User: The target is the ribonuclease P protein component from Eubacteriales.

Target sequence: MIMIVSLRKNNEFQRVYKKGTYKAGRYLVMYVLPNKEGINRIGIAAGKKFGNSVQRNRMKRIIREVYRVSREHMAEGYDIIFMARASVRKAKSPNNKLKAVSVPAYHEIEKEMKRLSSALGMLI

Starting minibinder: NEEEVWQRMMDAHDEFLTEIEKKFGEENIEAALDYFSSIHQKIKEADLSLKEEIKVLEELIKELKQ

The predicted pose of the binder on its target:
Amino acid sequence: MIMIVSLRKNNEFQRVYKKGTYKAGRYLVMYVLPNKEGINRIGIAAGKKFGNSVQRNRMKRIIREVYRVSREHMAEGYDIIFMARASVRKAKSPNNKLKAVSVPAYHEIEKEMKRLSSALGMLI
Amino acid sequence: NEEEVWQRMMDAHDEFLTEIEKKFGEENIEAALDYFSSIHQKIKEADLSLKEEIKVLEELIKELKQ
Repeated sequence: MIMIVSLRKNNEFQRVYKKGTYKAGRYLVMYVLPNKEGINRIGIAAGKKFGNSVQRNRMKRIIREVYRVSREHMAEGYDIIFMARASVRKAKSPNNKLKAVSVPAYHEIEKEMKRLSSALGMLI
Repeated sequence: NEEEVWQRMMDAHDEFLTEIEKKFGEENIEAALDYFSSIHQKIKEADLSLKEEIKVLEELIKELKQ
């Protein structure tokens, strides 16, 4: 089993953000940039407006697991960022401040990651 | 610091896309995402610093809320 390699430094995230190609979806914006490593390296970013730390960590875990299952069908040699989005459409009443309702289910992220990867030419 | 600016950029981008989606409505989400991408592409082509990008996004957000 090949382990997931992560982007680690802020400047690596910024480089992919600035220079990568991207596709926006409802739950994610996906950026990809060719690298010289021969393998994929991923970064997962969630802004503080996404939710509290529990919600952000839950979203990051979902994204990582979906990627782990999907990676064997993706092109290699790219730095990849998955940027999580808060969705206003999942907020309900003014009382729904924690956005627990806005953390997408695994299957929603799986479908969207496949769609974004296809649009970016990343599926093999 | 760089991490704080990066965090602010992510928050600004998320708010910008949220305001676009409000303007277009849920039934027009594909058009909203296309509009977001067109603006995002122009910002990237202008090669703005993260701080400059944040300022542009904040102005656009203000206009969307009018």

Advisor: All structures and binding outcomes here are computed predictions, not measurements.

User: Is predicted binding gained or reduced with the binder swaps Leu17 to Tyr and Leu50 to Gln?

Advisor: Greatly reduced, so the starting design remains the parent. The tyrosine keeps target Arg85 and adds Ala24, but glutamine gives up leucine's packing against target Gln14 and Tyr17, a plausible cost.

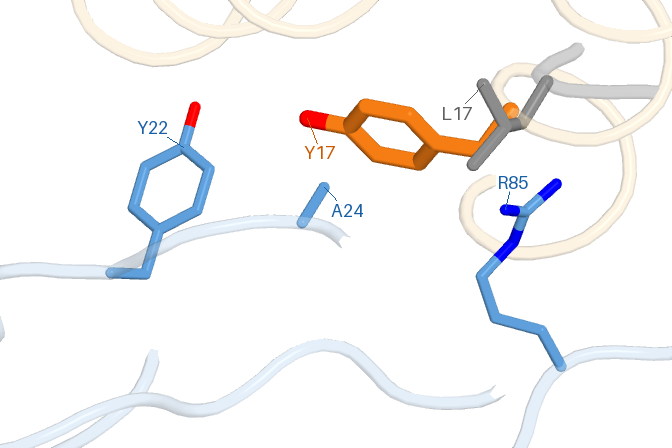
Leu17 to Tyr, with the old side chain gray, the new orange, and target Tyr22, Ala24 and Arg85 blue. The close-ups each come from a single predicted structure, whose polar contacts are dashed; the description keeps to bonds found in a majority of the models.

User: Do Glu3 to Lys and Met9 to Phe reduce predicted affinity?

Advisor: No, they raise it, and this variant becomes the parent. Position 3 only grazes target Asn10 either way. Phenylalanine keeps target Tyr17 and also reaches Met83, so its ring may cover this nonpolar patch better.

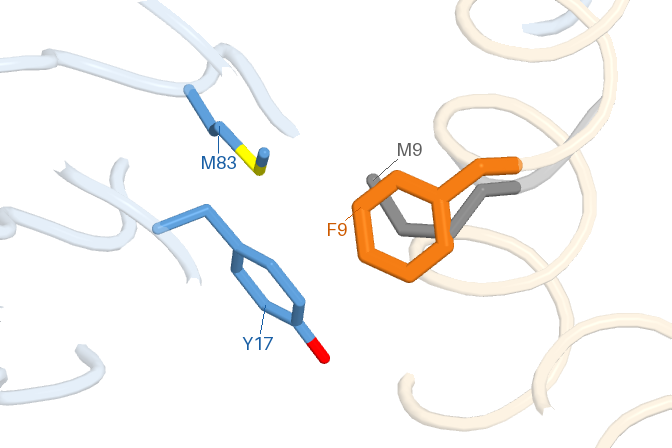
Met9 to Phe, with target Tyr17 and Met83.

User: Do His13 to Val and Ile29 to Leu make the modelled binder stickier?

Advisor: No, much less sticky. Valine keeps target Met83 but loses histidine's contact with Val29 and hydrogen bond to Tyr31. Position 29 still rests against target Arg26. Either swap could be responsible.

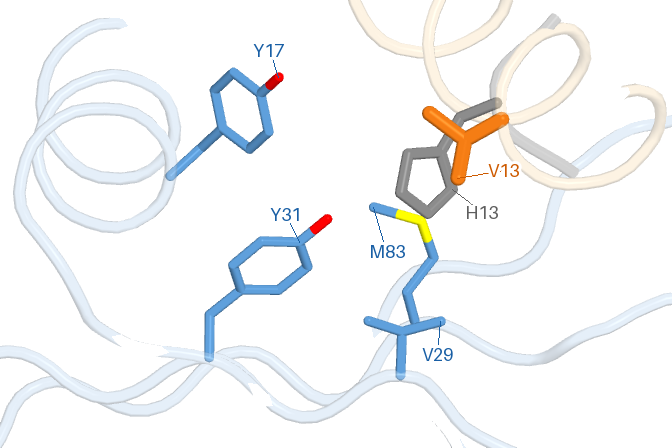
His13 to Val, with target Val29, Tyr31 and Met83.

User: How would Leu17 to Trp and His40 to Met change engagement?

Advisor: Predicted engagement is about unchanged, and the parent stays. Tryptophan meets target Arg85 as leucine does. Methionine preserves packing against target Tyr17 and Tyr22 but drops the hydrogen bond to Tyr31, perhaps offset by gains elsewhere.

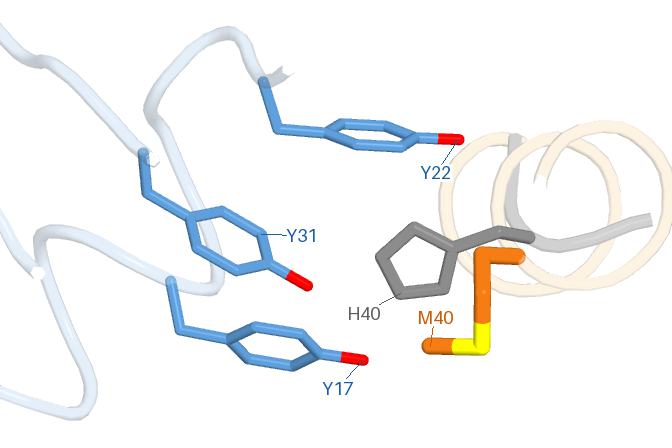
His40 to Met, with target Tyr17, Tyr22 and Tyr31.

User: Is predicted binding gained or reduced with Gln7 to Gly and Leu50 to Glu?

Advisor: Sharply reduced. Glycine lets go of target Lys48 and may loosen the first helix. Glutamate adds a hydrogen bond to target Gln14, but its charge may suit this site less than leucine's hydrocarbon.

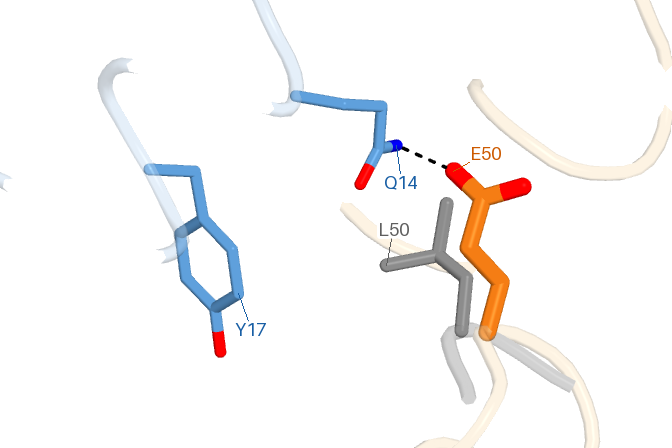
Leu50 to Glu, with target Gln14 and Tyr17.

User: Do Trp6 to Glu and Lys44 to Tyr reduce predicted affinity?

Advisor: Yes, greatly. Glutamate trades tryptophan's packing against target Phe13, Gln14 and Met83 for contact with Tyr17. Tyrosine loses lysine's hydrogen bonds to the target backbone at Tyr17, Lys18 and Gly20. Both losses may matter.

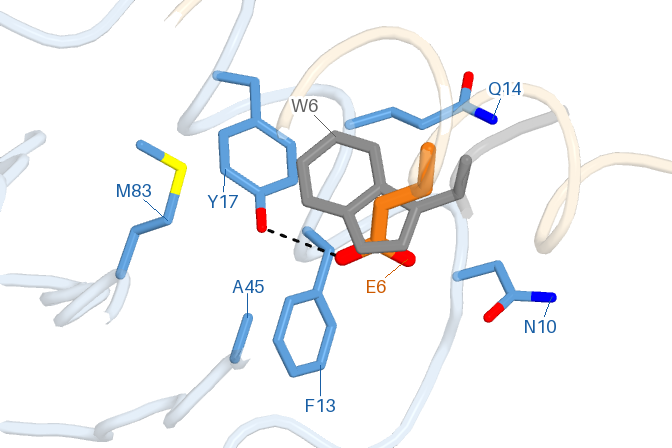
Trp6 to Glu, with target Phe13, Gln14, Tyr17 and Met83.

User: Do Met10 to Val and Asp14 to Thr make the modelled binder stickier?

Advisor: Yes, stickier, and both carry forward. Valine keeps target Ala45 and Ala46 but loses Gly47, while threonine keeps target Arg85 but loses Ala86. The compact pair may let neighbors settle, since binder Trp6 now reaches target Ile81 and binder Glu21 bonds to target Ser87.

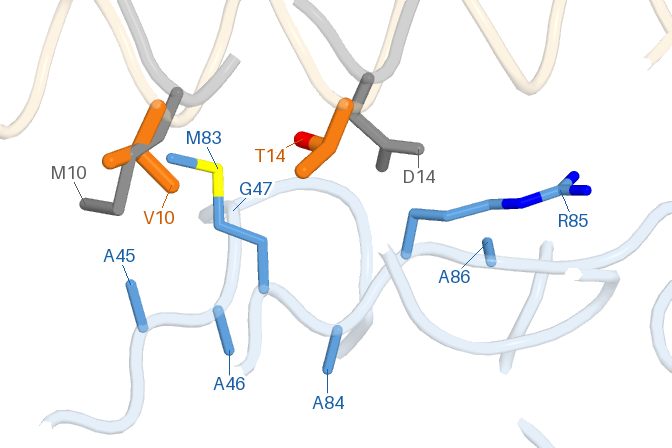
Met10 to Val and Asp14 to Thr, with target Ala45, Ala46, Arg85 and Ala86.

User: How would Thr14 to Glu and Ser37 to Leu change engagement?

Advisor: They weaken predicted engagement severely. Glutamate adds hydrogen bonds to the target backbone at Gly47, Phe50 and Ala86, and leucine replaces a hydrogen bond to target Tyr22 with packing. Binder Thr18 and Glu21 lose polar contacts, which may outweigh the gains.

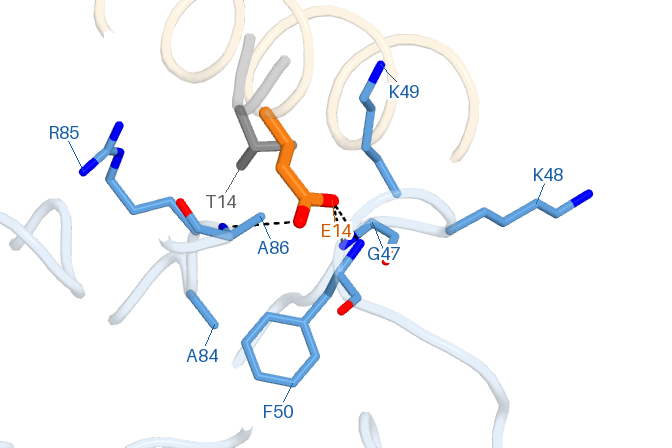
Thr14 to Glu, with target Gly47, Phe50, Arg85 and Ala86.

User: Is predicted binding gained or reduced with Lys3 to Thr and Thr18 to Glu?

Advisor: Greatly reduced. Position 3 gains a hydrogen bond to target Asn10, but position 18 loses its bond to the backbone of target Ala86. A short hydroxyl side chain may fit there better than a carboxylate.

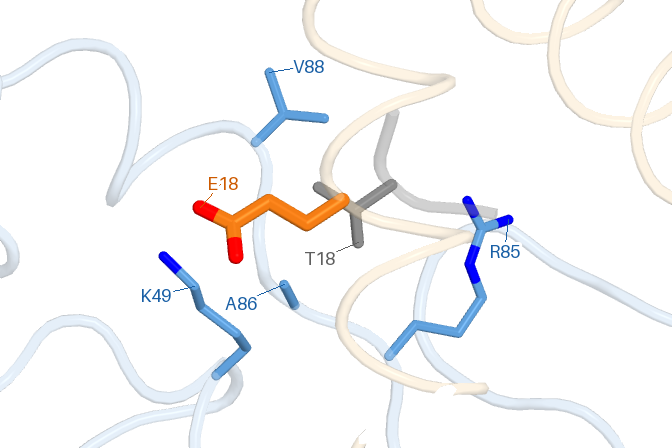
Thr18 to Glu, with target Ala86 and Val88.

User: Do Glu2 to Pro, Glu21 to Asp and Glu53 to Leu reduce predicted affinity?

Advisor: Yes, by a wide margin. Proline preserves the backbone bond to target Asn10. Aspartate holds target Arg85 but seems too short for glutamate's bonds to Arg26, Ser87 and Val88. Leucine still touches target Tyr17 without the hydrogen bond.

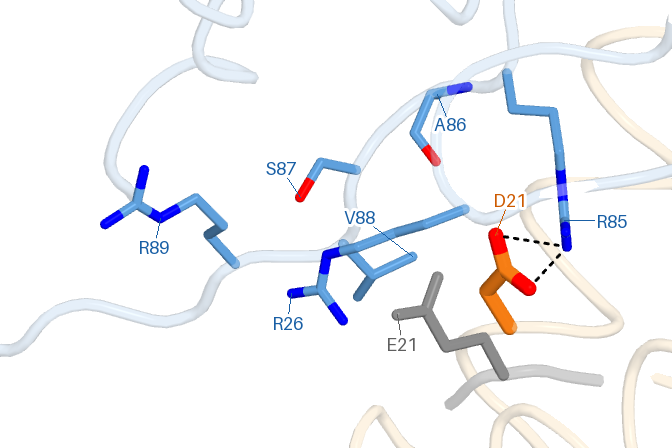
Glu21 to Asp, with target Arg26, Arg85, Ser87 and Val88.

User: Do Gln7 to Asn, His13 to Val and Leu17 to Ala make the modelled binder stickier?

Advisor: Yes, stickier, and this variant becomes the parent. Asparagine releases target Ala46 and Lys48, valine keeps only target Met83, and alanine adds a backbone hydrogen bond to target Arg85. His13 to Val also appears in an earlier losing variant, so its effect may depend on its neighbors, with small residues together perhaps seating the helix closer.

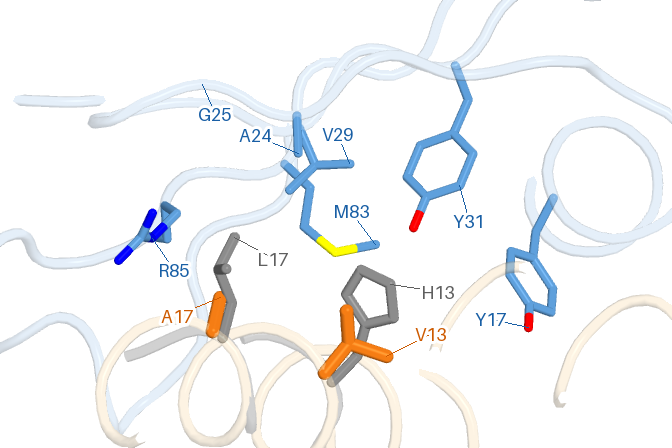
His13 to Val and Leu17 to Ala, with target Tyr31, Met83 and Arg85.

User: How would Phe9 to Val, Glu26 to Asp and Glu53 to Tyr change engagement?

Advisor: They weaken predicted engagement. Valine still touches target Tyr17, and aspartate trades target Lys90 for Arg26 and Arg89. Tyrosine forfeits glutamate's hydrogen bond to target Tyr17 and salt bridge to Lys18, which packing may not replace.

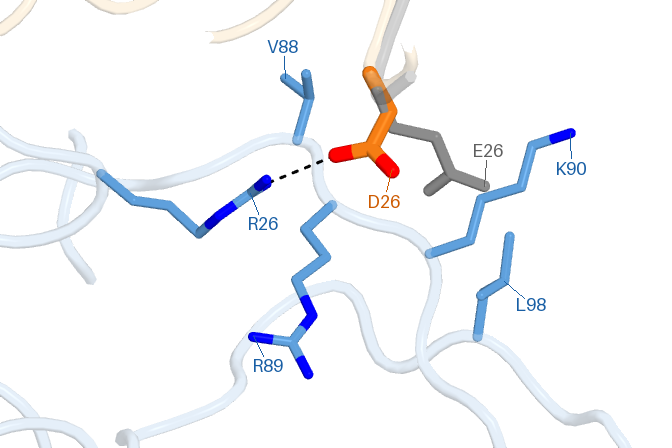
Glu26 to Asp, with target Arg26, Arg89 and Lys90.

User: Is predicted binding gained or reduced with Thr14 to Asp and Leu50 to Trp?

Advisor: Sharply reduced. Aspartate gains a salt bridge to target Arg85 but leaves Met83, and tryptophan adds target Lys18. Meanwhile binder Ala17 loses target Arg85 and binder Trp6 loses target Met83, suggesting a disturbed fit.

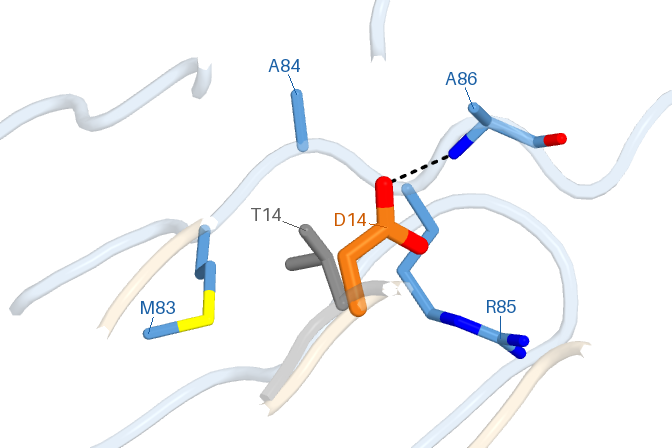
Thr14 to Asp, with target Met83, Arg85 and Ala86.

User: Do Phe9 to Tyr and Lys22 to Tyr reduce predicted affinity?

Advisor: Yes, they reduce it. Position 9 gains a hydrogen bond to target Tyr17 and contact with Met83, while position 22 adds target Lys99. However, binder Val10 and Val13 both come away from target Met83, possibly a poor trade.

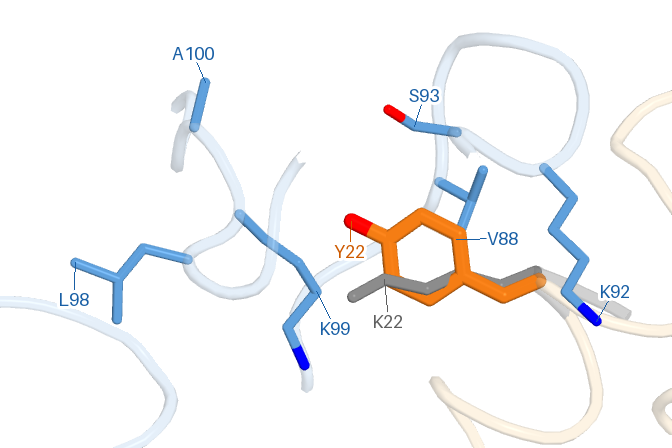
Lys22 to Tyr, with target Val88 and Lys99.

User: Do Thr18 to Tyr and Ser37 to Tyr make the modelled binder stickier?

Advisor: No, less sticky. Both rings add packing, but the hydrogen bonds to target Ala86 and Tyr22, respectively, disappear. These sites seem to prefer small polar residues.

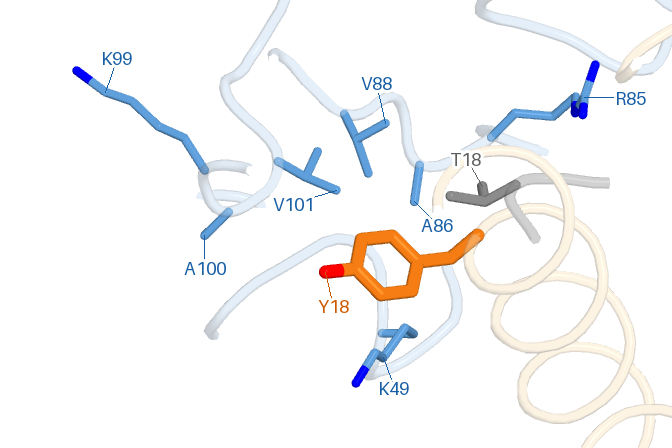
Thr18 to Tyr, with target Lys49, Ala86, Val88 and Val101.

User: How would Glu2 to Tyr and Val10 to Leu change engagement?

Advisor: They weaken predicted engagement. Tyrosine exchanges a backbone hydrogen bond to target Asn10 for packing, while leucine touches target Ala45 and Met83 just as valine does. The contacts offer little explanation.

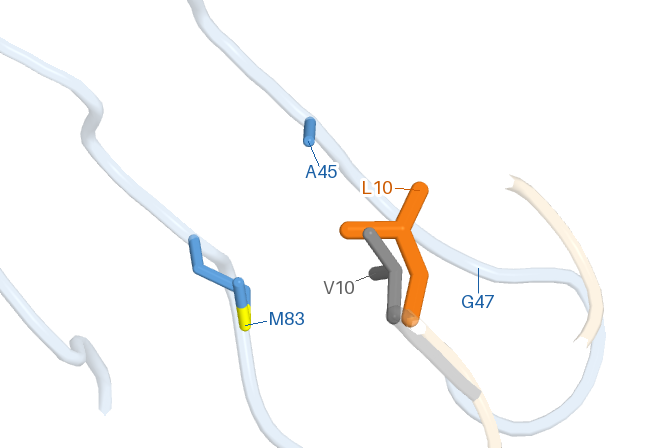
Val10 to Leu, with target Ala45, Gly47 and Met83.

User: Is predicted binding gained or reduced with Trp6 to Leu and Leu33 to Tyr?

Advisor: Greatly reduced. Leucine keeps target Phe13, Gln14 and Tyr17 but misses Ile81 and Met83, suggesting that tryptophan's breadth matters. Tyrosine loses target Ala24 while bonding to the backbone of Arg26.

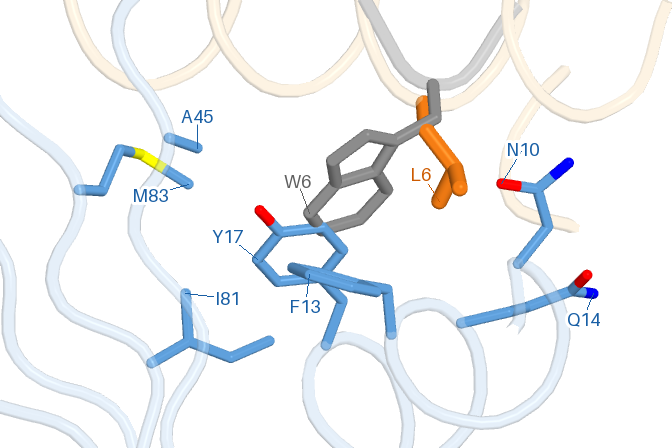
Trp6 to Leu, with target Phe13, Tyr17, Ile81 and Met83.

User: Which design is best overall?

Advisor: The one combining Glu3 to Lys, Gln7 to Asn, Met9 to Phe, Met10 to Val, His13 to Val, Asp14 to Thr and Leu17 to Ala. Its interface is confidently modelled, and it is predicted to bind far better than the start.

Final sequence: NEKEVWNRFVDAVTEFATEIEKKFGEENIEAALDYFSSIHQKIKEADLSLKEEIKVLEELIKELKQ

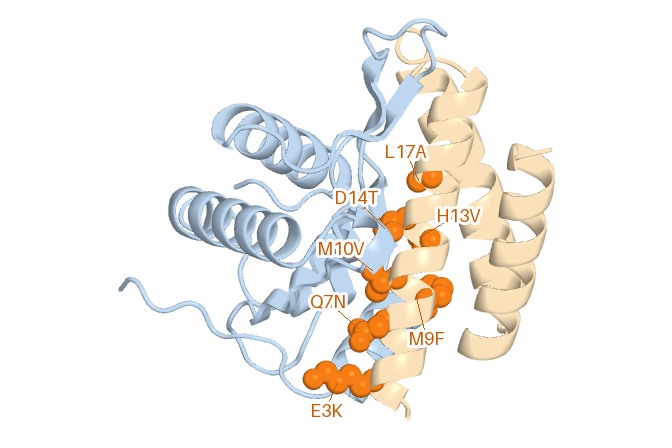
The final complex, with the target pale blue, the binder pale orange and changed side chains as orange spheres.

User: What does this target want from a binder?

Advisor: Swaps always come in groups here, so individual preferences are inferred. The predictions favor aromatic binder Trp6 and Phe9 against the target's Phe13, Tyr17 and Met83 patch, followed by compact binder Val10, Val13, Thr14 and Ala17 along target Met83 and Arg85. Binder Leu50 supplies nonpolar packing against target Gln14 and Tyr17.

They also favor keeping the surrounding polar links: small Thr18 and Ser37 to target Ala86 and Tyr22, long acidic Glu21 to target Arg26 and Arg85, Lys44 to the target backbone, and Glu53 to target Tyr17 and Lys18.

They disfavor shrinking binder Trp6 or Glu21, acids at 14, bulk at 18 or 37, and polar or oversized replacements for Leu50. Extra contacts often accompany weaker predicted binding when established ones are displaced.